# Substitutions in a nanobody against peptidase inhibitor I9

Target, peptidase inhibitor I9 from Candidatus Methanoperedens nitroreducens (possibly one domain): MSKITEELSKKIEEAERIDPNQKIPVIVTFDPDLDISAIERAGLHIRNKFPEINAVSGTVTASAAKRISEIKGVKIIEYDSRVYAL

Starting nanobody: QVQLVESGGRLVQTGGSLRLSCAASGDTARIVYVGWFRQAPGKEREFVAAITWRVGLTYYADSVAGRFTISRDNAKNTVALQMNSLKPEDTAIYYCAAVGTDPLDEVVYYWGQGTQVTVSS

Here is the predicted structure of the unmutated complex.
């Protein structure tokens, strides 16, 4: 049932223990008919959009990641390791 | 700084199959997905299929769903498009694209030179 990938789940658990306000970089993939504003209202600060794959990237807190995973129409939330690529 | 080289385009008959390949080189650390677009004469370039670089999720345009399959091979820097049940409407130049962000976190598309697919009736 997990829309949250294993790598992201570990980042969420770490943030909850250390700093629940920490922003975690993520990529959220969703069904074509989902309004992106629903994801934003749940706490995603959108940085980039990838319309061909119905995805957005940005940052969330641990609690926002969980809220987004419960939205009908969200398919997957994954950790965005590109943020640390040089 | 991503370079893409397509291969595999050729003439095939309606109902036939064809496999395209795309080899990516350079700095792929910021790539979100690799995929295929196509452009028929007199038409706009259109999305065909994509596979996400890290997780491997696949996406298809409605016109090709169920007939085409995108995959990564073991090297992870090579993406293939298996095209089955080909129709004359699939005739186009097929372009491999890598889509991600630059170091300023702005969206960037890297394009190959294209490979011609022709489906005869």
């Amino acid at each position: 049932m997990s829309k949250i990938t294993e790598e992201l789940s570990k980042k969420i658990e770490e943030a909850e223990r250390i700093d629940p306000n920490q922003k975690i970089p993520v990529i959220v993939t969703f069904d074509p008919d989902l309004d992106i504003s629903a994801i934003e209202r749940a706490g995603l600060h959108i940085r980039n959009k990838f319309p061909e794959i119905n995805a957005v990237s940005g940052t969330v807190t641990a609690s926002a990641a969980k809220r987004i995973s419960e939205i009908k129409g969200v398919k997957i939330i994954e950790y965005d390791s590109r943020v640390y690529a040089l | 700084q991503v370079q893409l080289v397509e291969s595999g385009g050729r003439l095939v008959q309606t109902g036939g199959s064809l496999r395209l390949s795309c080899a990516a080189s350079g700095d792929t650390a910021r790539i979100v997905y690799v995929g295929w677009f196509r452009q028929a004469p007199g038409k706009e370039r259109e999305f065909v299929a994509a596979i996400t670089w890290r997780v491997g999720l696949t996406y298809y345009a409605d016109s090709v769903a169920g007939r085409f399959t995108i995959s990564r091979d073991n090297a992870k820097n090579t993406v293939a498009l298996q095209m089955n049940s080909l129709k004359p409407e699939d005739t186009a130049i097929y372009y491999c694209a890598a889509v991600g962000t630059d170091p300023l976190d702005e969206v960037v598309y890297y394009w190959g030179q294209g490979t011609q697919v022709t489906v005869s009736s």

The site spans target strands carrying I27, T29, R47 to F50, I76 and E78, loop residues including E52, I53 and A85, and helical S81 and R82. Numbering is sequential along each chain, not an antibody scheme. All structures and outcomes here are computed rather than measured.

Each candidate is built on and compared with the working design, the best so far, initially the starting nanobody. Substitutions are always in the binder.

## Candidate 1: D105W, V107Y, Y109R

Problem: In CDR3, D105 salt-bridges target R47 and hydrogen-bonds to N48, V107 lies against target N48 and F50, and Y109 hydrogen-bonds to target E52. With D to W at position 105, V to Y at 107 and Y to R at 109, is predicted binding stronger or weaker?

Solution: Weaker. W105 spreads across target R47, S57 to T59 and V83, but the salt bridge goes. Y107 keeps only F50, and R109 hardly reaches E52. The added bulk apparently cannot replace the lost polar pairings.

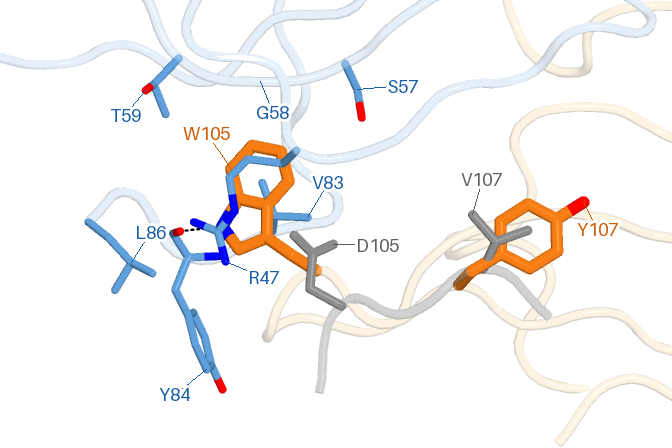
Positions 105 (D to W) and 107 (V to Y), old side chains gray and new orange, with target residues including R47 and V83 in blue. Each close-up shows one of several predicted models, with close polar atoms joined by dashes; only those that persist from model to model count as bonds in the text.

## Candidate 2: Y33V, A50L, R54Y

Problem: Y33 in CDR1 hydrogen-bonds to target E52 and rests on I53. In CDR2, A50 grazes target I53, while R54 salt-bridges target E7 and hydrogen-bonds to S81. Do Y to V at position 33, A to L at 50 and R to Y at 54 favour or disfavour the modelled complex?

Solution: Strongly disfavoured. No reliable binding arrangement emerges, so no single substitution can be blamed.

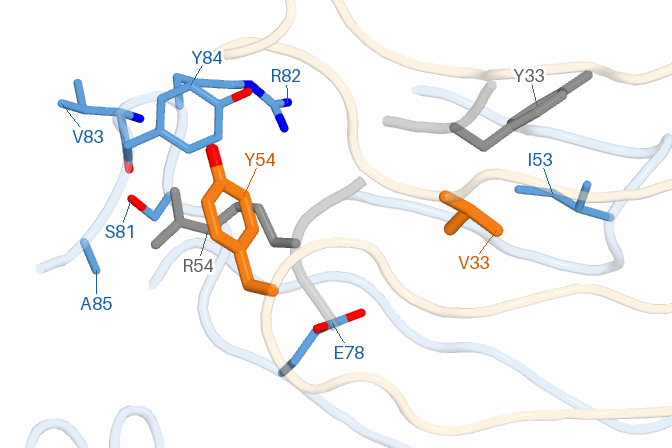
Positions 54 (R to Y) and 33 (Y to V), with target I53, E78 and S81.

## Candidate 3: A29R, R30E, V99D

Problem: In CDR1, A29 brushes target R82 and A85, and R30 hydrogen-bonds to the A85 backbone. V99 in CDR3 sits on target F50. A colleague expects poorer binding from A to R at position 29, R to E at 30 and V to D at 99. Do you agree?

Solution: Yes, predicted binding is far poorer, with no dependable placement. Burying a charge against F50 may be costly, though the three effects are inseparable.

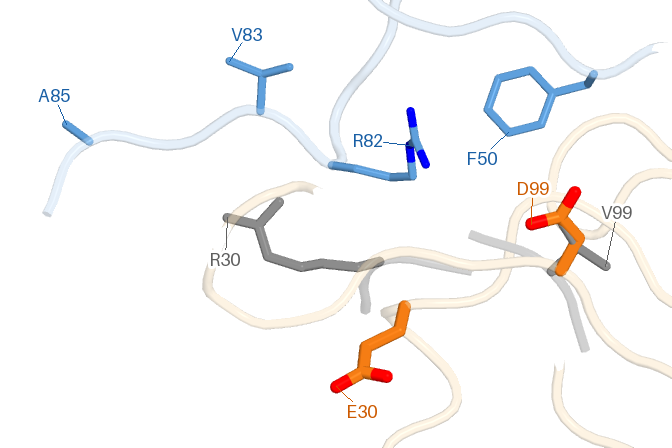
Positions 30 (R to E) and 99 (V to D), with target F50, R82 and A85.

## Candidate 4: R54N

Problem: R54 pairs with target E7 and S81. Does R to N at position 54 give a stronger or weaker predicted binder?

Solution: Neither; it is comparable. N54 only skims target E78, so the salt bridge seems dispensable, perhaps because water competes for it.

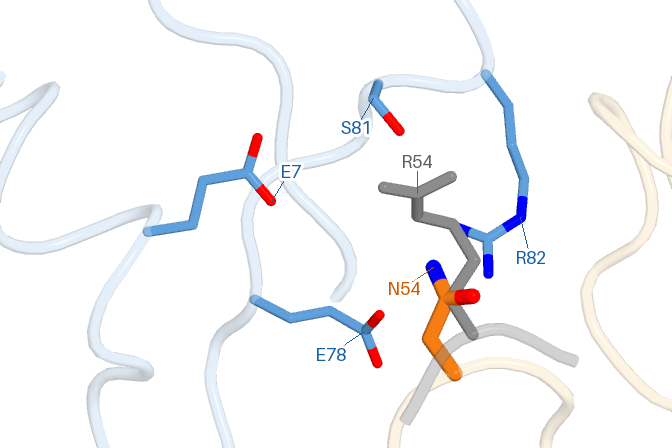
R to N at position 54, with target E7, E78 and S81.

## Candidate 5: V55K

Problem: V55 in CDR2 lies on target I76 and E78. Is the modelled complex favoured or disfavoured by V to K at position 55?

Solution: Neither. K55 makes glancing contact with target T5, I76 and E78, and binder L57 leaves I76. Attraction to E78 might offset the looser packing.

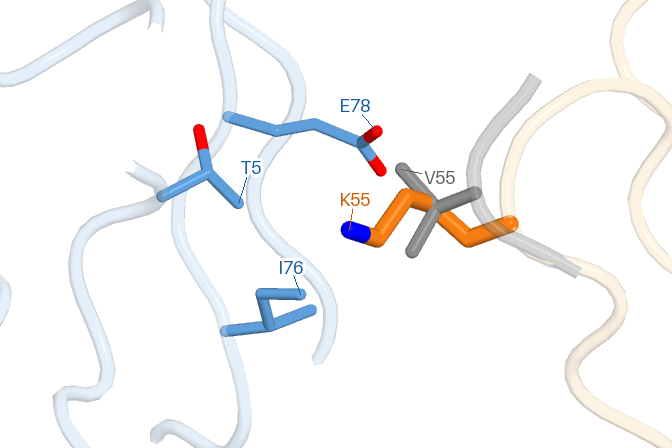
V to K at position 55, with target T5, I76 and E78.

## Candidate 6: Y33R

Problem: Y33 touches target E52 and I53. Is your colleague right to expect poorer binding from Y to R at position 33?

Solution: Yes, the prediction is much poorer, and the binder finds no settled position. Despite nearby E52, a long cation probably suits the nonpolar surface around I53 badly.

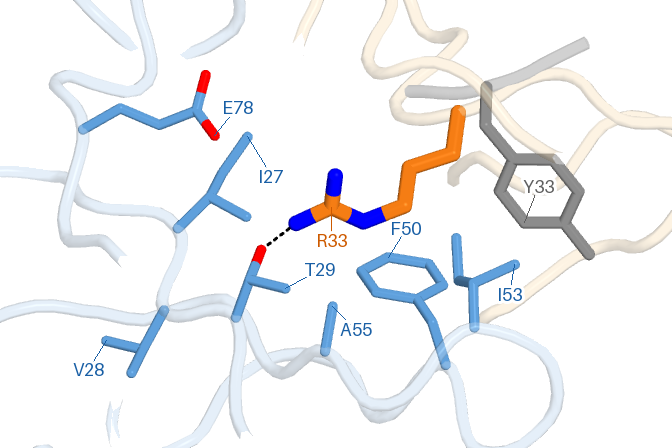
Y to R at position 33, with target I27, F50 and I53.

## Candidate 7: Y33H

Problem: Again start from Y33, bonded to target E52 and resting on I53. With Y to H at position 33, is predicted binding stronger or weaker?

Solution: Stronger, and this becomes the working design. H33 gives up the hydrogen bond but nestles against target F50 and I53. Binder T52 now meets I53, and Y109 adds packing on target E52. A smaller ring plausibly lets the surfaces fit more closely.

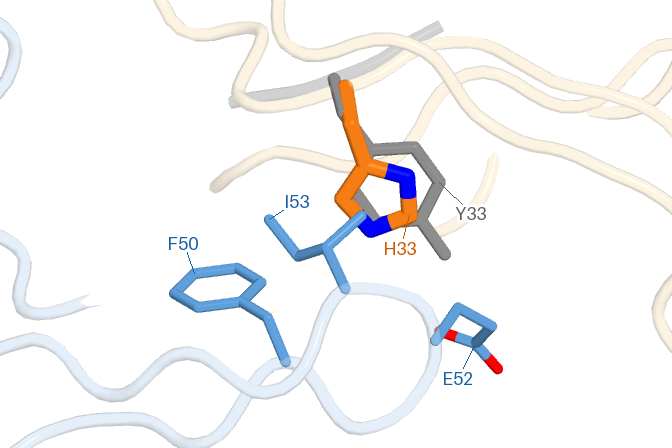
Y to H at position 33, with target F50, E52 and I53.

## Candidate 8: Y109Q

Problem: Y109 both leans on and hydrogen-bonds to target E52. Does Y to Q at position 109 favour or disfavour the modelled complex?

Solution: Disfavoured. Q109 holds no lasting contact, and binder R30 and Y59 lose links to target A85 and T29, respectively. A flexible amide seems a poor stand-in for a hydroxyl on a rigid ring.

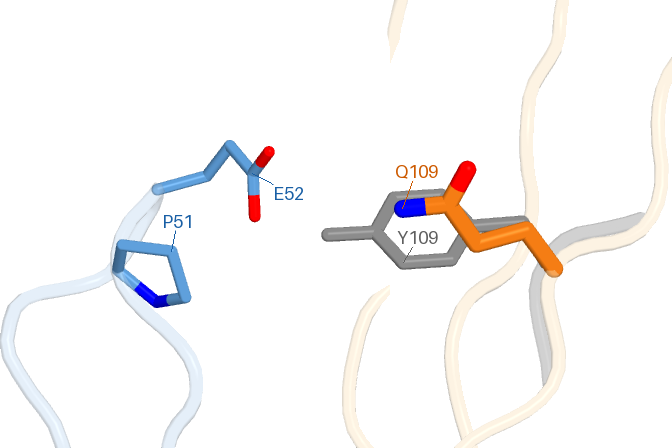
Y to Q at position 109, with target P51 and E52.

## Candidate 9: A29G, V34I, R54N

Problem: A29 brushes target R82 and A85, V34 in CDR1 has no stable target contact, and R54 pairs with target E7 and S81. Would you join a colleague in expecting poorer binding from A to G at position 29, V to I at 34 and R to N at 54?

Solution: No, predicted binding is stronger, and all three carry forward. G29 and N54 touch only lightly and I34 stays off the target, but binder R30 and T101 gain packing on target R82. The loops may settle differently; no single substitution can take the credit.

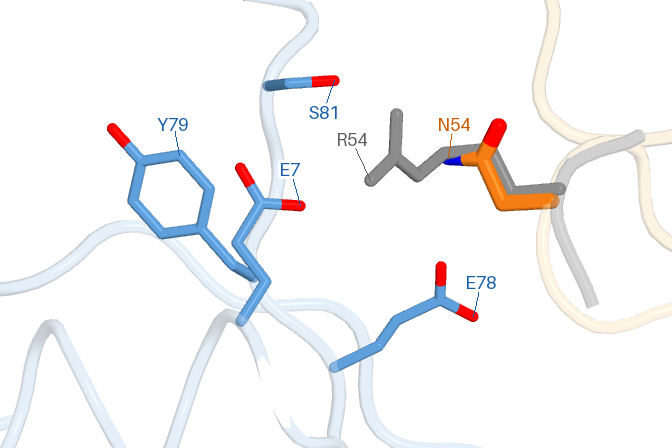
R to N at position 54, with target E7, E78 and S81.

## Candidate 10: L104I

Problem: L104 in CDR3 grazes target R47. Does L to I at position 104 make a stronger or weaker predicted binder?

Solution: Neither. I104 grazes R47 too, so branching probably matters little here.

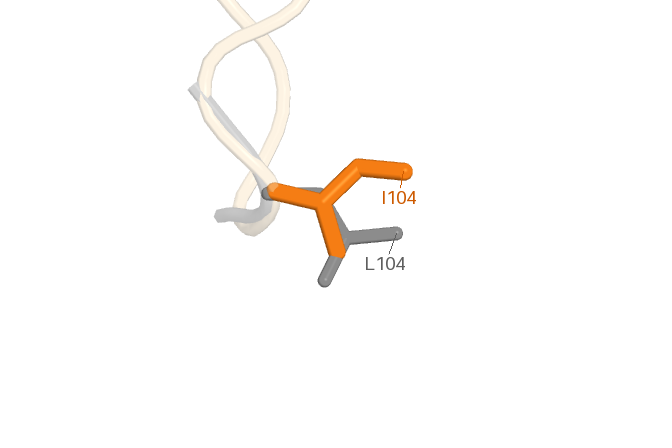
L to I at position 104, with no target residue close enough to draw.

## Candidate 11: V107G

Problem: V107 covers target N48 and F50. Is the modelled complex favoured or disfavoured by V to G at position 107?

Solution: Heavily disfavoured, with no credible bound arrangement. Glycine likely uncovers F50 and loosens CDR3.

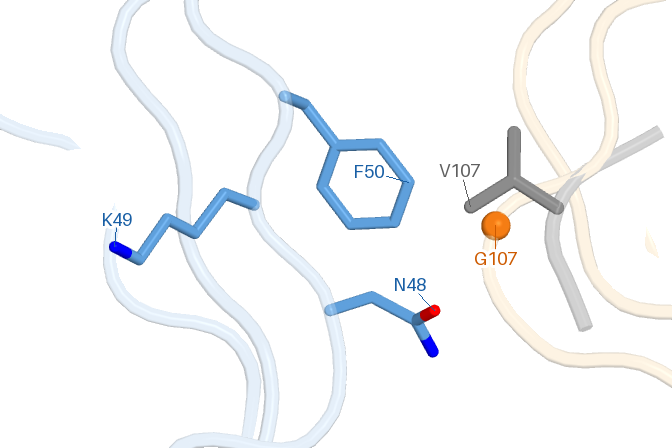
V to G at position 107, with target N48, K49 and F50.

## Candidate 12: Y59V

Problem: Y59 in CDR2 lies on target T29 and I53 and hydrogen-bonds to the I53 backbone. Your colleague expects Y to V at position 59 to bind more poorly. What is your opinion?

Solution: No, it is predicted to bind more strongly and becomes the working design. V59 keeps only the packing on I53. A compact nonpolar group may fit more easily, but the contacts do not explain the gain.

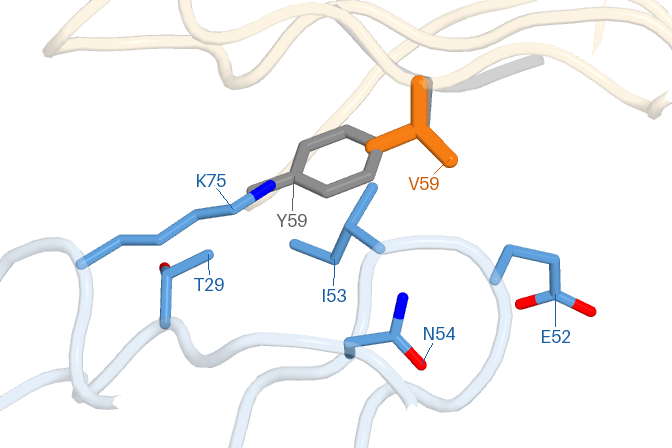
Y to V at position 59, with target T29 and I53.

## Candidate 13: Y109L

Problem: Y109 still holds target E52. With Y to L at position 109, is predicted binding stronger or weaker?

Solution: Weaker. L109 does not engage the target, and binder V107 slips off F50. As glutamine also falls short, ring and hydroxyl together appear to matter.

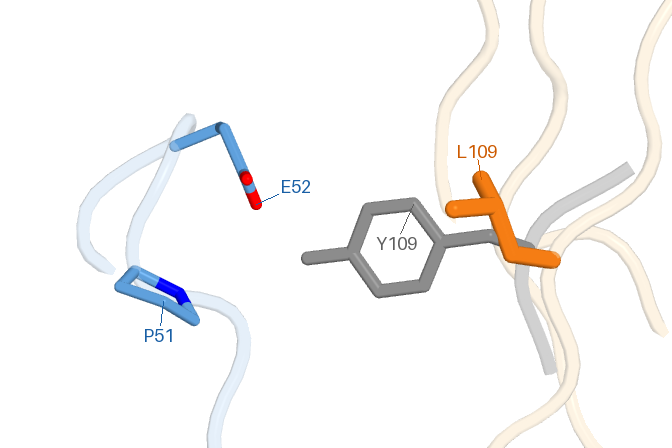
Y to L at position 109, with target P51 and E52.

## Candidate 14: P103V

Problem: P103 in CDR3 rests on target L86. Does P to V at position 103 favour or disfavour the modelled complex?

Solution: Neither. V103 loses that contact, suggesting that this chain-end residue contributes little.

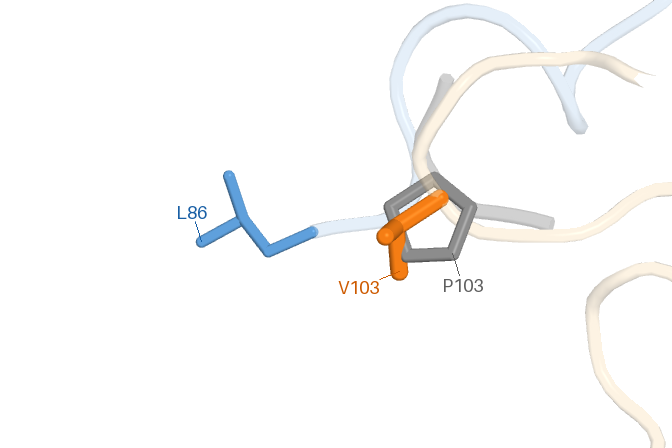
P to V at position 103, with target L86.

## Candidate 15: N54H, L57R, Y109V

Problem: N54 skims target E78 and S81, L57 in CDR2 lies on target T29 and I76, and Y109 holds target E52. Should your colleague expect poorer binding from N to H at position 54, L to R at 57 and Y to V at 109?

Solution: Yes, predicted binding is far poorer, with no trustworthy placement. Losing Y109 probably contributes, and a charge beside I76 may add to the cost.

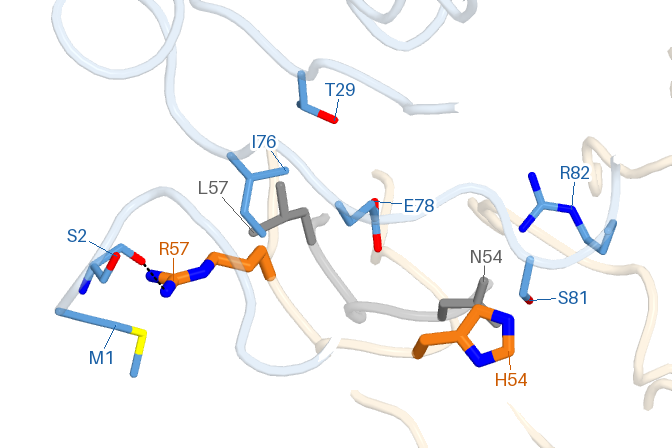
Positions 57 (L to R) and 54 (N to H), with target T29, I76 and E78.

## Candidate 16: P103W

Problem: P103 contacts target L86. Does P to W at position 103 give a stronger or weaker predicted binder?

Solution: Neither. W103 finds no steady partner, while binder R30 loses its bond to target A85 and nears the like-charged R82. Position 103 seems tolerant of size.

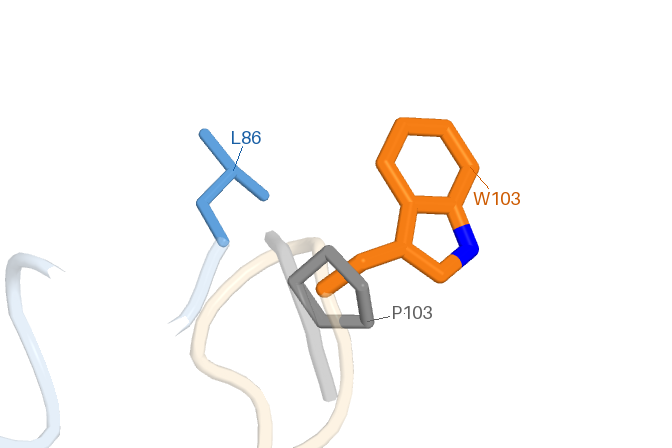
P to W at position 103, with target L86.

## Candidate 17: P103V, E106Q, V107S

Problem: P103 rests on target L86, E106 in CDR3 brushes target R47, and V107 covers target N48 and F50. Do P to V at position 103, E to Q at 106 and V to S at 107 favour or disfavour the modelled complex?

Solution: Disfavoured. V103 leaves L86, Q106 grazes N48, and S107 makes a backbone hydrogen bond to N48 but abandons F50. Binder L104 loses a backbone bond to R47. Since V103 alone is neutral, uncovering F50 or removing the charge near R47 is the likelier cause.

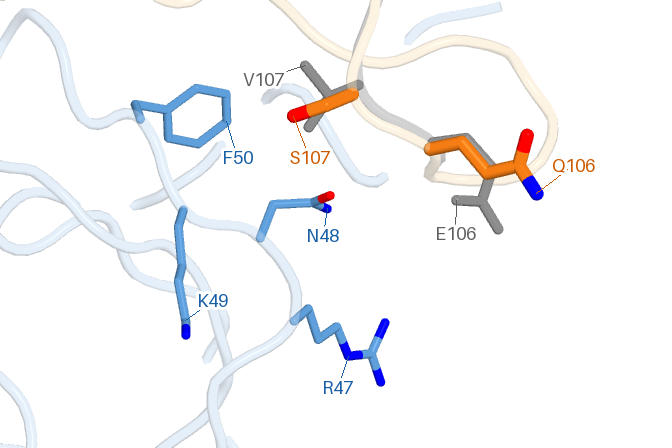
Positions 107 (V to S) and 106 (E to Q), with target R47, N48 and F50.

## Candidate 18: D105W

Problem: D105 now salt-bridges target R47 and R82 and hydrogen-bonds to N48. Is a colleague right to expect poorer binding from D to W at position 105 alone?

Solution: Yes, predicted binding is poorer. W105 lies against target R47, R82 and V83 and keeps the backbone bond to N48, but loses both salt bridges and the other hydrogen bond. Two arginines presumably prefer a carboxylate to a ring.

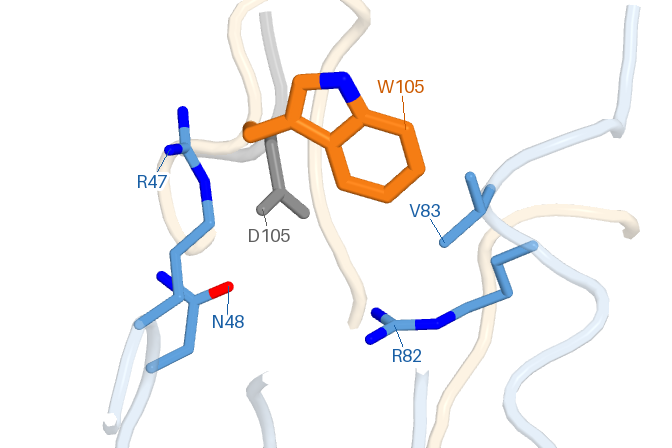
D to W at position 105, with target R47, N48 and R82.

## What this target wants

The best design is candidate 12, combining G29, H33, I34, N54 and V59. It is predicted to bind far better than the start, with a confidently modelled interface.

Its sequence: QVQLVESGGRLVQTGGSLRLSCAASGDTGRIVHIGWFRQAPGKEREFVAAITWNVGLTVYADSVAGRFTISRDNAKNTVALQMNSLKPEDTAIYYCAAVGTDPLDEVVYYWGQGTQVTVSS

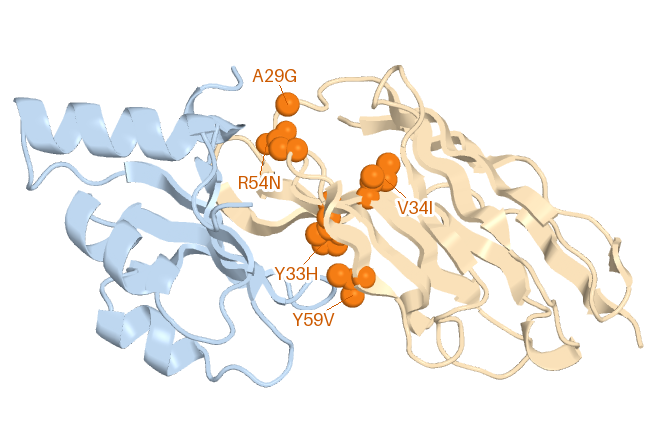
The final complex, target pale blue and binder pale orange, with side chains that differ from the start as orange spheres.

The predictions favor nonpolar cover over target F50 and I53, supplied by binder V32, V99 and V107, a small ring at 33 and a compact side chain at 59. They also favor two polar anchors: aspartate at 105 for target R47, R82 and N48, and tyrosine at 109 for target E52.

Binder positions 54, 55, 103 and 104 tolerate the single substitutions tried, and the salt bridge to target E7 appears unnecessary. The predictions argue against arginine at 33, glycine at 107, and replacing either anchor for the sake of nonpolar contact.